The target is an ANTAR domain-containing protein from Streptomyces.

Target sequence: MPIDAAAHFPIERQYVAIERDDLLKKIAGLEKEVGQLRQALVSHAVIDQAIGMVITHGRLLPDQGWDVLRTVSQNTNTKVRLIAEQIVQWPYSGRLPQDIQQALEAALARA

Starting antibody Fv, with heavy (H:) and light (L:) chains each numbered sequentially: VH: QITLKESGPTLVKPTQTLTLTCTVSGFSLTGYHIHWIRQPPGKALEWLGVILMKGNTKYNAAFMSRLTITKDNSKNQVVLTMNNMDPVDTATYYCARNLGFLPTLGYWGQGTLVTVSS VL: DIQMTQSPSSLSASVGDRVTITCKASQDIRSWLAWYQQKPGKAPKLLIYDASRRFTGVPDRFSGSGYGTDFTFTISSLQPEDIATYFCQQNRDTPETFGQGTKLEIK

Structure prediction before any mutation:
Amino acid sequence: MPIDAAAHFPIERQYVAIERDDLLKKIAGLEKEVGQLRQALVSHAVIDQAIGMVITHGRLLPDQGWDVLRTVSQNTNTKVRLIAEQIVQWPYSGRLPQDIQQALEAALARA
Amino acid sequence: QITLKESGPTLVKPTQTLTLTCTVSGFSLTGYHIHWIRQPPGKALEWLGVILMKGNTKYNAAFMSRLTITKDNSKNQVVLTMNNMDPVDTATYYCARNLGFLPTLGYWGQGTLVTVSS
Amino acid sequence: DIQMTQSPSSLSASVGDRVTITCKASQDIRSWLAWYQQKPGKAPKLLIYDASRRFTGVPDRFSGSGYGTDFTFTISSLQPEDIATYFCQQNRDTPETFGQGTKLEIK
Repeated sequence: MPIDAAAHFPIERQYVAIERDDLLKKIAGLEKEVGQLRQALVSHAVIDQAIGMVITHGRLLPDQGWDVLRTVSQNTNTKVRLIAEQIVQWPYSGRLPQDIQQALEAALARA
Repeated sequence: QITLKESGPTLVKPTQTLTLTCTVSGFSLTGYHIHWIRQPPGKALEWLGVILMKGNTKYNAAFMSRLTITKDNSKNQVVLTMNNMDPVDTATYYCARNLGFLPTLGYWGQGTLVTVSS
Repeated sequence: DIQMTQSPSSLSASVGDRVTITCKASQDIRSWLAWYQQKPGKAPKLLIYDASRRFTGVPDRFSGSGYGTDFTFTISSLQPEDIATYFCQQNRDTPETFGQGTKLEIK
């Protein structure tokens, strides 16, 4: 079996193909990590916006605003982020879901 | 203290356009919704519409074709415009603010009687 | 549109009497109901919201109950200053709608 330039050339293309595959895997991993970090930032921003609205209406300190959202979450069995999304949309929609509305007013009354 | 006050003409001729201004104090229009309601003499209250804190509106379909609600947050003013007035539109007109996160009308202006006649 | 039917349309009672006014919604409004008092020449005043919660400064003799379509407003012991017309209002859906009112007089 001859060991010549033809065998040498396919080996060089295999090196480039392996390096490209490794880089594509690294890129995909970094894109997933960036996506996860971006989602976390969006979630925190929405919650902070909802806290701002709650403390304004309730005349509360910021720590109290978080406690109100947590209480509403517990009493409605609904994730804090979903409650925050409803509160942030209220300036446009004019209404909250009834269970969230009732729990929020009850929590504000106790604060 | 939260106050709302309606102002504008008390007498309007048929076919004319009514413009009423609600001036508010003690709160920001950027944080609350303002409703317009009217009451014909001796009759039930009729909800006309609402301007939400972002400036979008919802109108009673019975009045939608001739009703416009606008606001200027910096002037603390909400303006009702109603075209093509008719004697059946004679009523006391109120502006009112929502209660907390509820659509319930917790705070009302004193109202202004608008008479539509020749 | 949700229609609100109020009963009775007028009522005469003595000081100290228990007064009951009812309001029926044409559709389920859950607890999205308010009660207002209106004296002649004055704007309505909020008494009860969310069907049963008293607004700030409202005396304990005023109360509300109900859920869904049938609602009750009660004055436990009528006072002379309670002469007024009383309205229910649904605020679940737009257009928000009012009962026709109950005129309350003292015998």

Every structure and outcome here is computed rather than measured, with each effect judged by how a predicted interface scores.

What happens with H:p.His33Glu in CDR-H1 and L:p.Asn91Glu in CDR-L3?

Result: Predicted affinity falls sharply, so the starting design remains the running best. Originally, H:His33 rests against target Trp90 and Pro91, and the L:Asn91 backbone hydrogen-bonds to target Arg95. Glutamate may be a poor partner for those two rings, but the variant cannot be placed reliably on the target, and neither edit can be singled out.

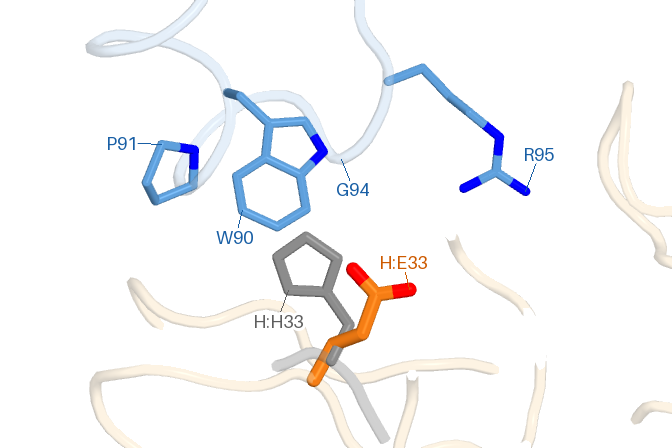
H:p.His33Glu, with the old side chain gray, the new one orange, and target Trp90, Pro91, Gly94 and Arg95 blue. Throughout, dashed lines are the polar contacts of just the one model drawn; only those that persist from model to model count as bonds in the text.

How do L:p.Arg30Gln in CDR-L1 and L:p.Asn91Tyr in CDR-L3 fare?

Result: The pair is predicted to be harmless but brings no gain, and is not kept. L:Gln30 still touches target Gln98, without arginine's hydrogen bond. L:Tyr91 preserves the bond to target Arg95, probably because it comes from the binder's backbone.

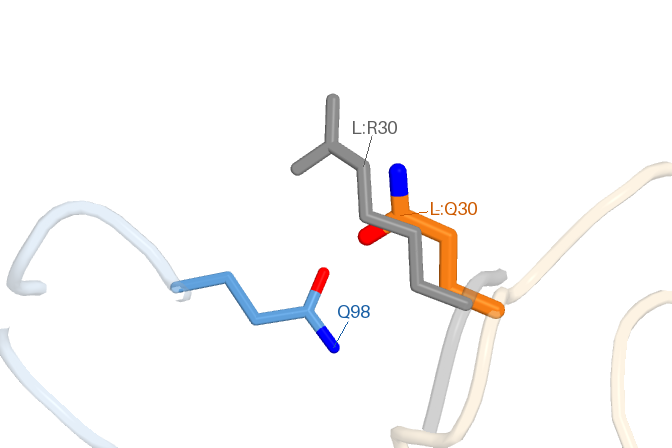
L:p.Arg30Gln beside target Gln98.

What follows from H:p.Lys54Ala in CDR-H2 and H:p.Leu99Lys in CDR-H3?

Result: This variant is far superior by the score and becomes the running best. H:Ala54 keeps lysine's contacts with target Pro91 and Tyr92 and adds a backbone-to-backbone hydrogen bond with that proline, perhaps because a small side chain lets the loop settle closer. H:Leu99 has no consistent partner, whereas H:Lys99 forms a salt bridge with target Glu105. Either edit, or both, could supply the gain.

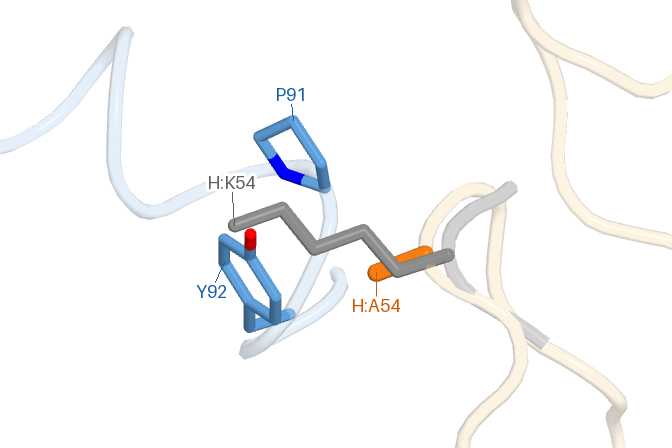
H:p.Lys54Ala with target Pro91 and Tyr92.

What is the effect of H:p.Met53Leu in CDR-H2 with H:p.Asn98Ser in CDR-H3?

Result: The pair is predicted to be very harmful and is discarded. In the running best, H:Met53 lies against target Trp90 and Pro91, while H:Asn98 grazes the same tryptophan. Branched leucine may fit there less easily than flexible methionine, but the variant yields no dependable pose in which to check this.

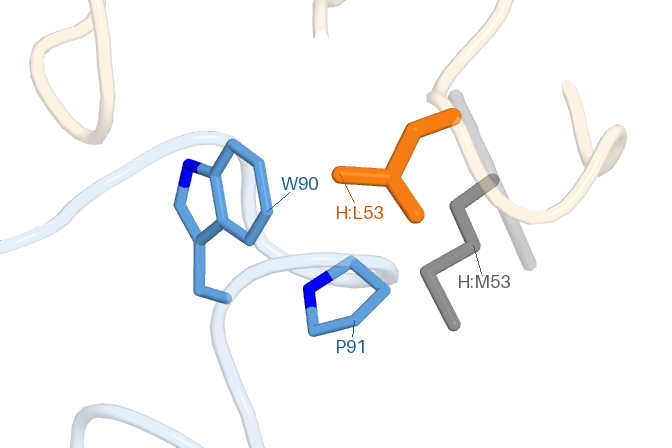
H:p.Met53Leu next to target Trp90 and Pro91.

How does the design respond to L:p.Asn91Glu and L:p.Arg92Glu, both in CDR-L3?

Result: Predicted affinity is essentially unchanged, and the running best stands. Both positions still hydrogen-bond to target Arg95 through their backbones, and adding negative charge near that arginine earns nothing evident. Since L:Glu91 is tolerated here, H:p.His33Glu becomes the likelier cause of the first variant's loss, although the backgrounds differ.

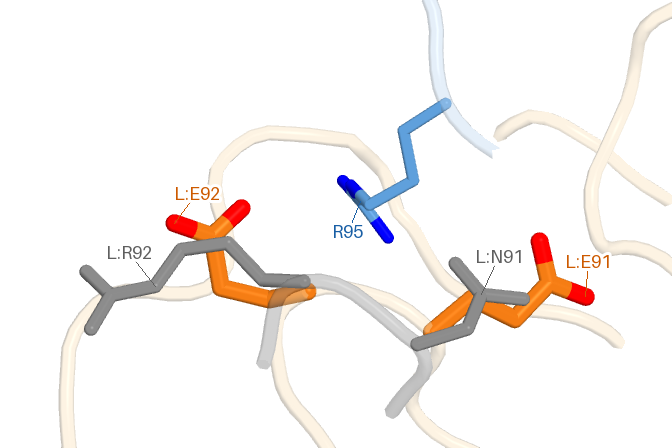
L:p.Asn91Glu and L:p.Arg92Glu with target Arg95.

What do H:p.His33Asp in CDR-H1 and H:p.Leu102Tyr in CDR-H3 do together?

Result: The variant is inferior by the score and is dropped. H:Tyr102 retains leucine's contact with target Gln101 and adds a hydrogen bond to target Glu105. However, H:Asp33 gives up histidine's packing against target Trp90 and Pro91 and only brushes target Gly94. The lost packing plausibly outweighs the new bond.

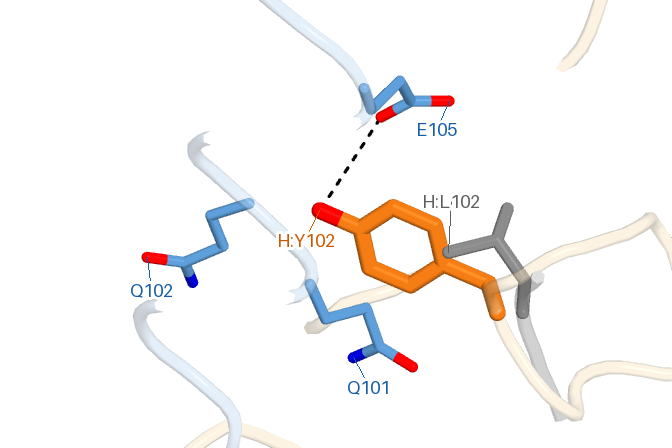
H:p.Leu102Tyr with target Gln101, Gln102 and Glu105.

What comes of the neighboring CDR-H3 edits H:p.Phe101Lys and H:p.Leu102Ile?

Result: Predicted affinity falls steeply, and neither edit is kept. H:Phe101 normally sits among target Met53, Val54, His57, Trp90, Leu96, Leu104 and Leu108, with H:Leu102 against target Gln101. The variant's placement is too uncertain to assign contacts, but burying a charged lysine in this largely hydrophobic pocket would probably be costly.

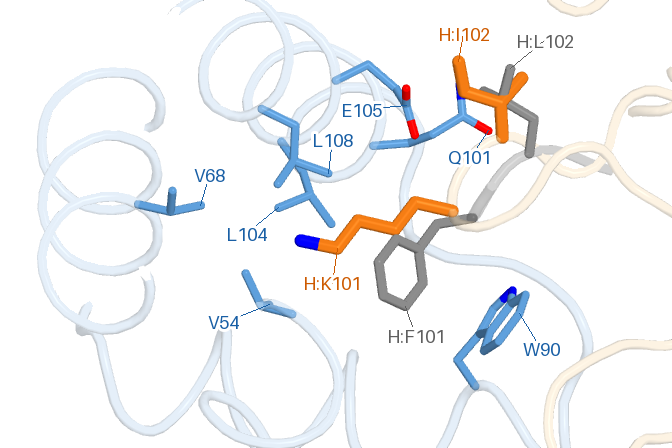
H:p.Phe101Lys and H:p.Leu102Ile, overlaid on the earlier design's pose, with target Val54, Trp90, Gln101, Leu104 and Leu108.

How does a variant with H:p.Ala54Leu in CDR-H2 and H:p.Gly100Asn in CDR-H3 compare?

Result: By the score it is far inferior, leaving the running best in place. H:Leu54 still meets target Pro91 and Tyr92 but lacks alanine's backbone hydrogen bond. H:Asn100, like the glycine it replaces, makes only glancing contacts. The missing bond may be responsible, though replacing glycine could also strain CDR-H3.

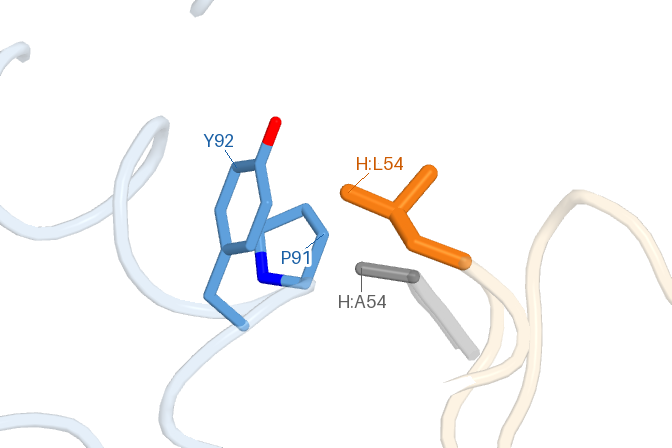
H:p.Ala54Leu beside target Pro91 and Tyr92.

What happens when H:p.Ala54Tyr in CDR-H2 accompanies L:p.Arg92Met in CDR-L3?

Result: The combination is predicted to be strongly harmful and is set aside. H:Tyr54 touches target Pro91 and Tyr92 without the backbone bond, and L:Met92 loses the bond to target Arg95, hardly reaching that residue. With a hydrogen bond gone at each site, both edits may contribute.

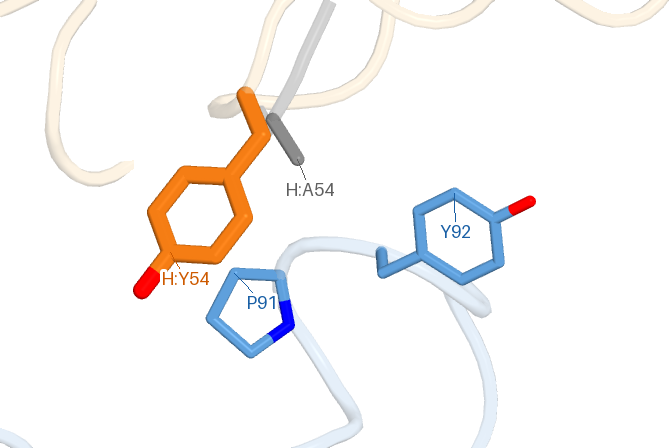
H:p.Ala54Tyr next to target Pro91 and Tyr92.

What is the outcome of H:p.Ala54Phe in CDR-H2 plus L:p.Asp50Tyr in CDR-L2?

Result: A large fall in predicted affinity rules the pair out. Bulky rings replace two small hydrogen-bonding residues: H:Ala54, which pairs with the backbone of target Pro91, and L:Asp50, which bonds to target Gln101. Crowding is conceivable, but no trustworthy pose emerges to show it.

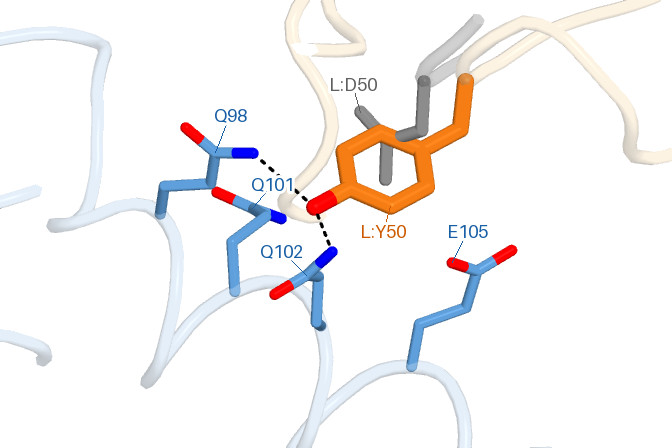
L:p.Asp50Tyr with target Gln98, Gln101, Gln102 and Glu105.

How does H:p.Ala54Lys, restoring the original CDR-H2 residue, fare with L:p.Arg92Gln in CDR-L3?

Result: The variant is far inferior by the score and is not adopted. L:Gln92 maintains the backbone bond to target Arg95, whereas H:Lys54 touches target Pro91 and Tyr92 but forfeits its own backbone bond. Because H:Lys99 is still present, this suggests that H:Ala54 matters in its own right, although the light-chain edit prevents a clean test.

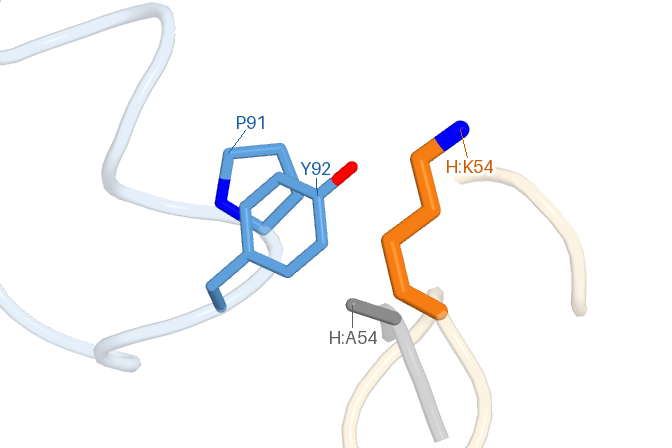
H:p.Ala54Lys alongside target Pro91 and Tyr92.

What do H:p.Phe101Pro and H:p.Pro103Asn do in CDR-H3?

Result: Predicted affinity falls a long way, and the running best is retained. Of the pocket that phenylalanine fills, H:Pro101 reaches only target Trp90, Leu104 and Leu108, and the backbone bond to that tryptophan disappears. H:Asn103 merely skims target Arg95, where proline packs. H:His33 also loses contact with target Trp90 and Pro91, suggesting a disturbance that spreads beyond an underfilled pocket.

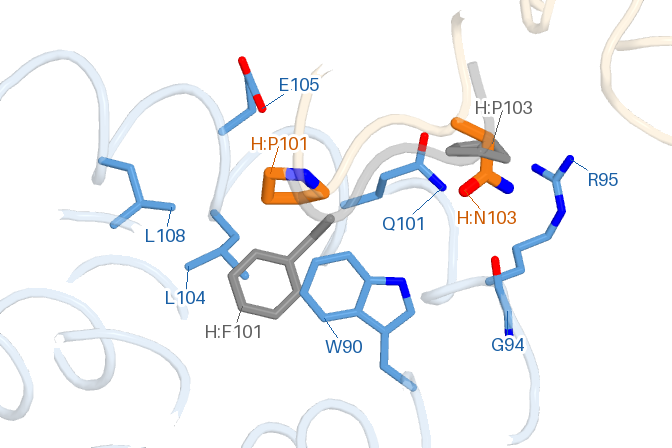
H:p.Phe101Pro and H:p.Pro103Asn with target Trp90, Arg95, Gln101, Leu104 and Leu108.

What follows from H:p.Leu52Val in CDR-H2 and L:p.Arg30Leu in CDR-L1?

Result: Together they are predicted to be very harmful, and both are left behind. L:Leu30 packs against target Gln98, which arginine only grazes in the running best. The shorter H:Val52 holds target Tyr92 but loses target Gly94, and nearby H:Ala54 stops packing against target Pro91. Valine's branching close to the backbone may shift CDR-H2, though lost light-chain hydrogen bonds to target Gln98 and Gln101 could also matter.

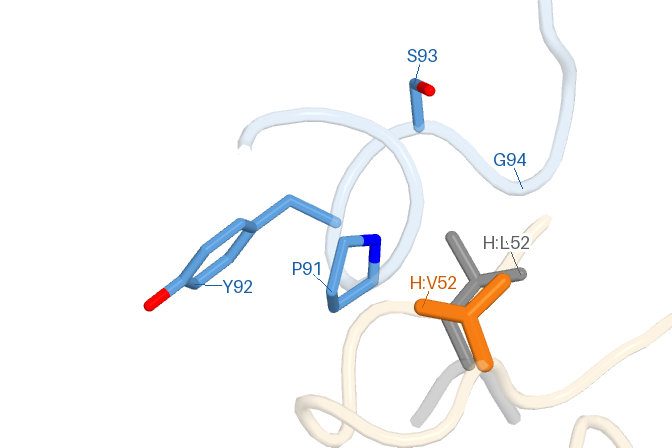
H:p.Leu52Val with target Pro91, Tyr92, Ser93 and Gly94.

How does the design respond to H:p.Ala54Pro in CDR-H2 and L:p.Arg92Lys in CDR-L3?

Result: Predicted affinity falls sharply, so the running best stays. L:Lys92 conserves both the charge and the backbone bond to target Arg95. H:Pro54 remains against target Pro91 and Tyr92 but loses the backbone hydrogen bond. Proline has no amide hydrogen to donate, which may explain why even this compact residue does not substitute for alanine.

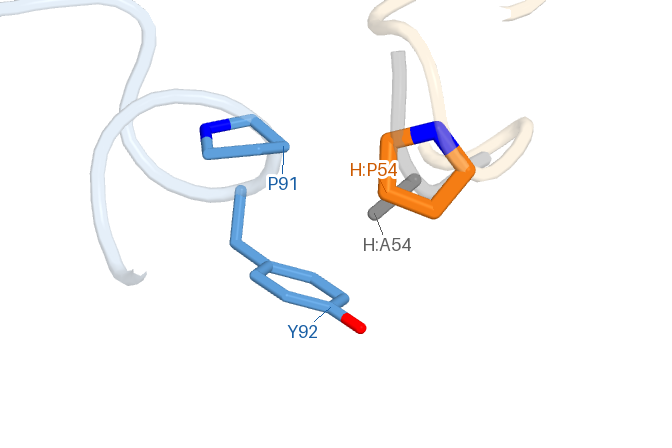
H:p.Ala54Pro beside target Pro91 and Tyr92.

What is the effect of L:p.Arg30Asn in CDR-L1 with L:p.Asp50Arg in CDR-L2?

Result: This variant is inferior by the score and goes no further. L:Asn30 stays at the fringe of target Gln98, while L:Arg50 keeps a hydrogen bond to target Gln101 and adds contact with target Gln102. These contacts do not explain the decline.

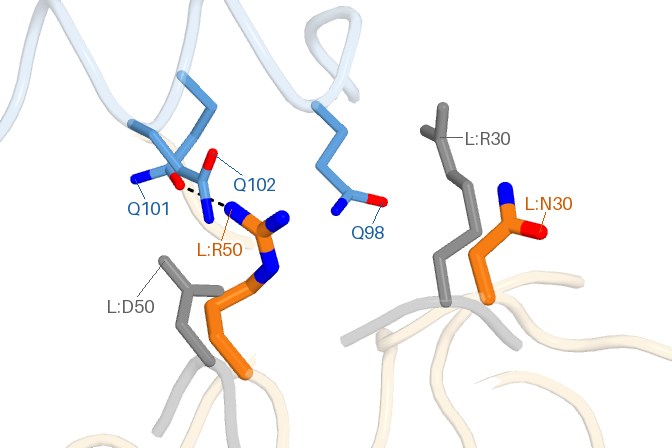
L:p.Asp50Arg and L:p.Arg30Asn with target Gln98, Gln101 and Gln102.

What comes of H:p.Leu52His in CDR-H2 and H:p.Leu102Val in CDR-H3?

Result: Predicted affinity rises, and both edits enter the running best. Where H:Leu52 lies against target Tyr92 and Gly94, H:His52 meets target Tyr92 and Ser93 and hydrogen-bonds to the tyrosine's backbone. H:Val102 preserves the contact with target Gln101. A ring that both packs and bonds may suit this stretch of target, even though H:Lys58 and L:Ser31 lose bonds to target Ser93 and Gln102, respectively. Neither edit is tested alone.

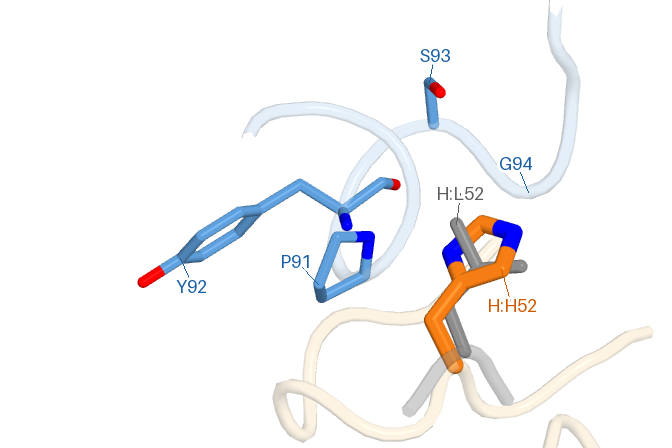
H:p.Leu52His with target Pro91, Tyr92, Ser93 and Gly94.

How do H:p.Gly31Leu in CDR-H1 and L:p.Asp93Glu in CDR-L3 fare?

Result: The pair is predicted to be helpful and joins the running best. H:Leu31 keeps glycine's backbone bond to target His57 while adding packing against target Thr56, and H:Met53 gains contact with target Met53. Neither L:Asp93 nor L:Glu93 touches the target consistently. The added packing is the more visible explanation, but an indirect light-chain effect remains possible.

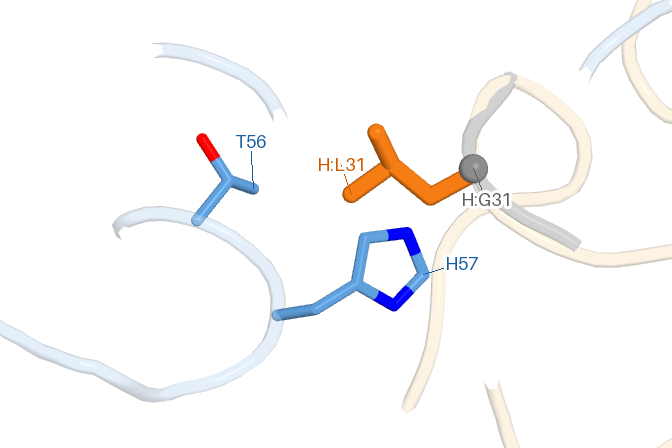
H:p.Gly31Leu next to target Thr56 and His57.

This variant is the overall best, far superior to the starting design by the score and with a confidently predicted interface. It carries H:p.Gly31Leu, H:p.Leu52His, H:p.Lys54Ala, H:p.Leu99Lys, H:p.Leu102Val and L:p.Asp93Glu.

Final sequences: VH: QITLKESGPTLVKPTQTLTLTCTVSGFSLTLYHIHWIRQPPGKALEWLGVIHMAGNTKYNAAFMSRLTITKDNSKNQVVLTMNNMDPVDTATYYCARNKGFVPTLGYWGQGTLVTVSS VL: DIQMTQSPSSLSASVGDRVTITCKASQDIRSWLAWYQQKPGKAPKLLIYDASRRFTGVPDRFSGSGYGTDFTFTISSLQPEDIATYFCQQNRETPETFGQGTKLEIK

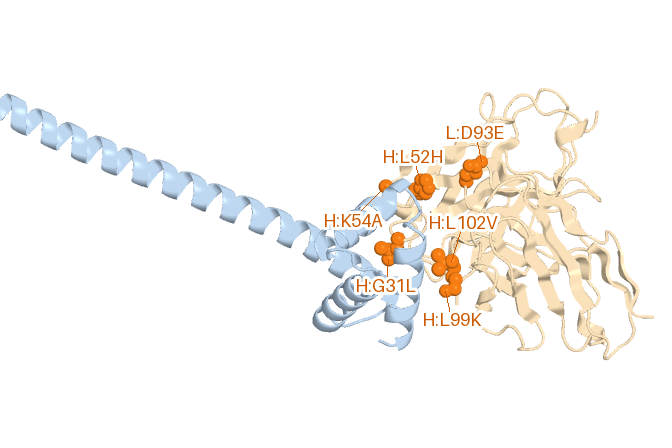
The whole final complex, with the target pale blue, the binder pale orange, and side chains that differ from the start as orange spheres.

Because every variant pairs two edits, preferences at single positions are inferences. The predictions favor a large hydrophobic anchor, H:Phe101, in the pocket lined by target Met53, His57, Trp90, Leu96, Leu104 and Leu108, with H:His33 and H:Met53 covering target Trp90 and Pro91. They also favor a close fit of CDR-H2 to the target's backbone: small H:Ala54 bonding to target Pro91, and the polar ring of H:His52 bonding to target Tyr92.

Around this core, the favored design places nonpolar H:Leu31 against target Thr56, compact H:Val102 against target Gln101, and positive H:Lys99 opposite target Glu105, which L:Tyr49 and L:Arg53 also engage. L:Ser31, L:Trp32 and L:Asp50 cover the polar patch at target Gln98 and Gln101. Side chains appear less critical at L:Asn91 and L:Arg92, whose hydrogen bonds to target Arg95, when present, use the backbone.

The predictions disfavor variants that replace H:Phe101 with lysine or proline, H:His33 with an acid, H:Ala54 with a bulky residue or proline, or that put valine at heavy-chain position 52. Overall, they favor adding contacts at the rim only while the pocket stays filled and the backbone bond to target Pro91 stays intact.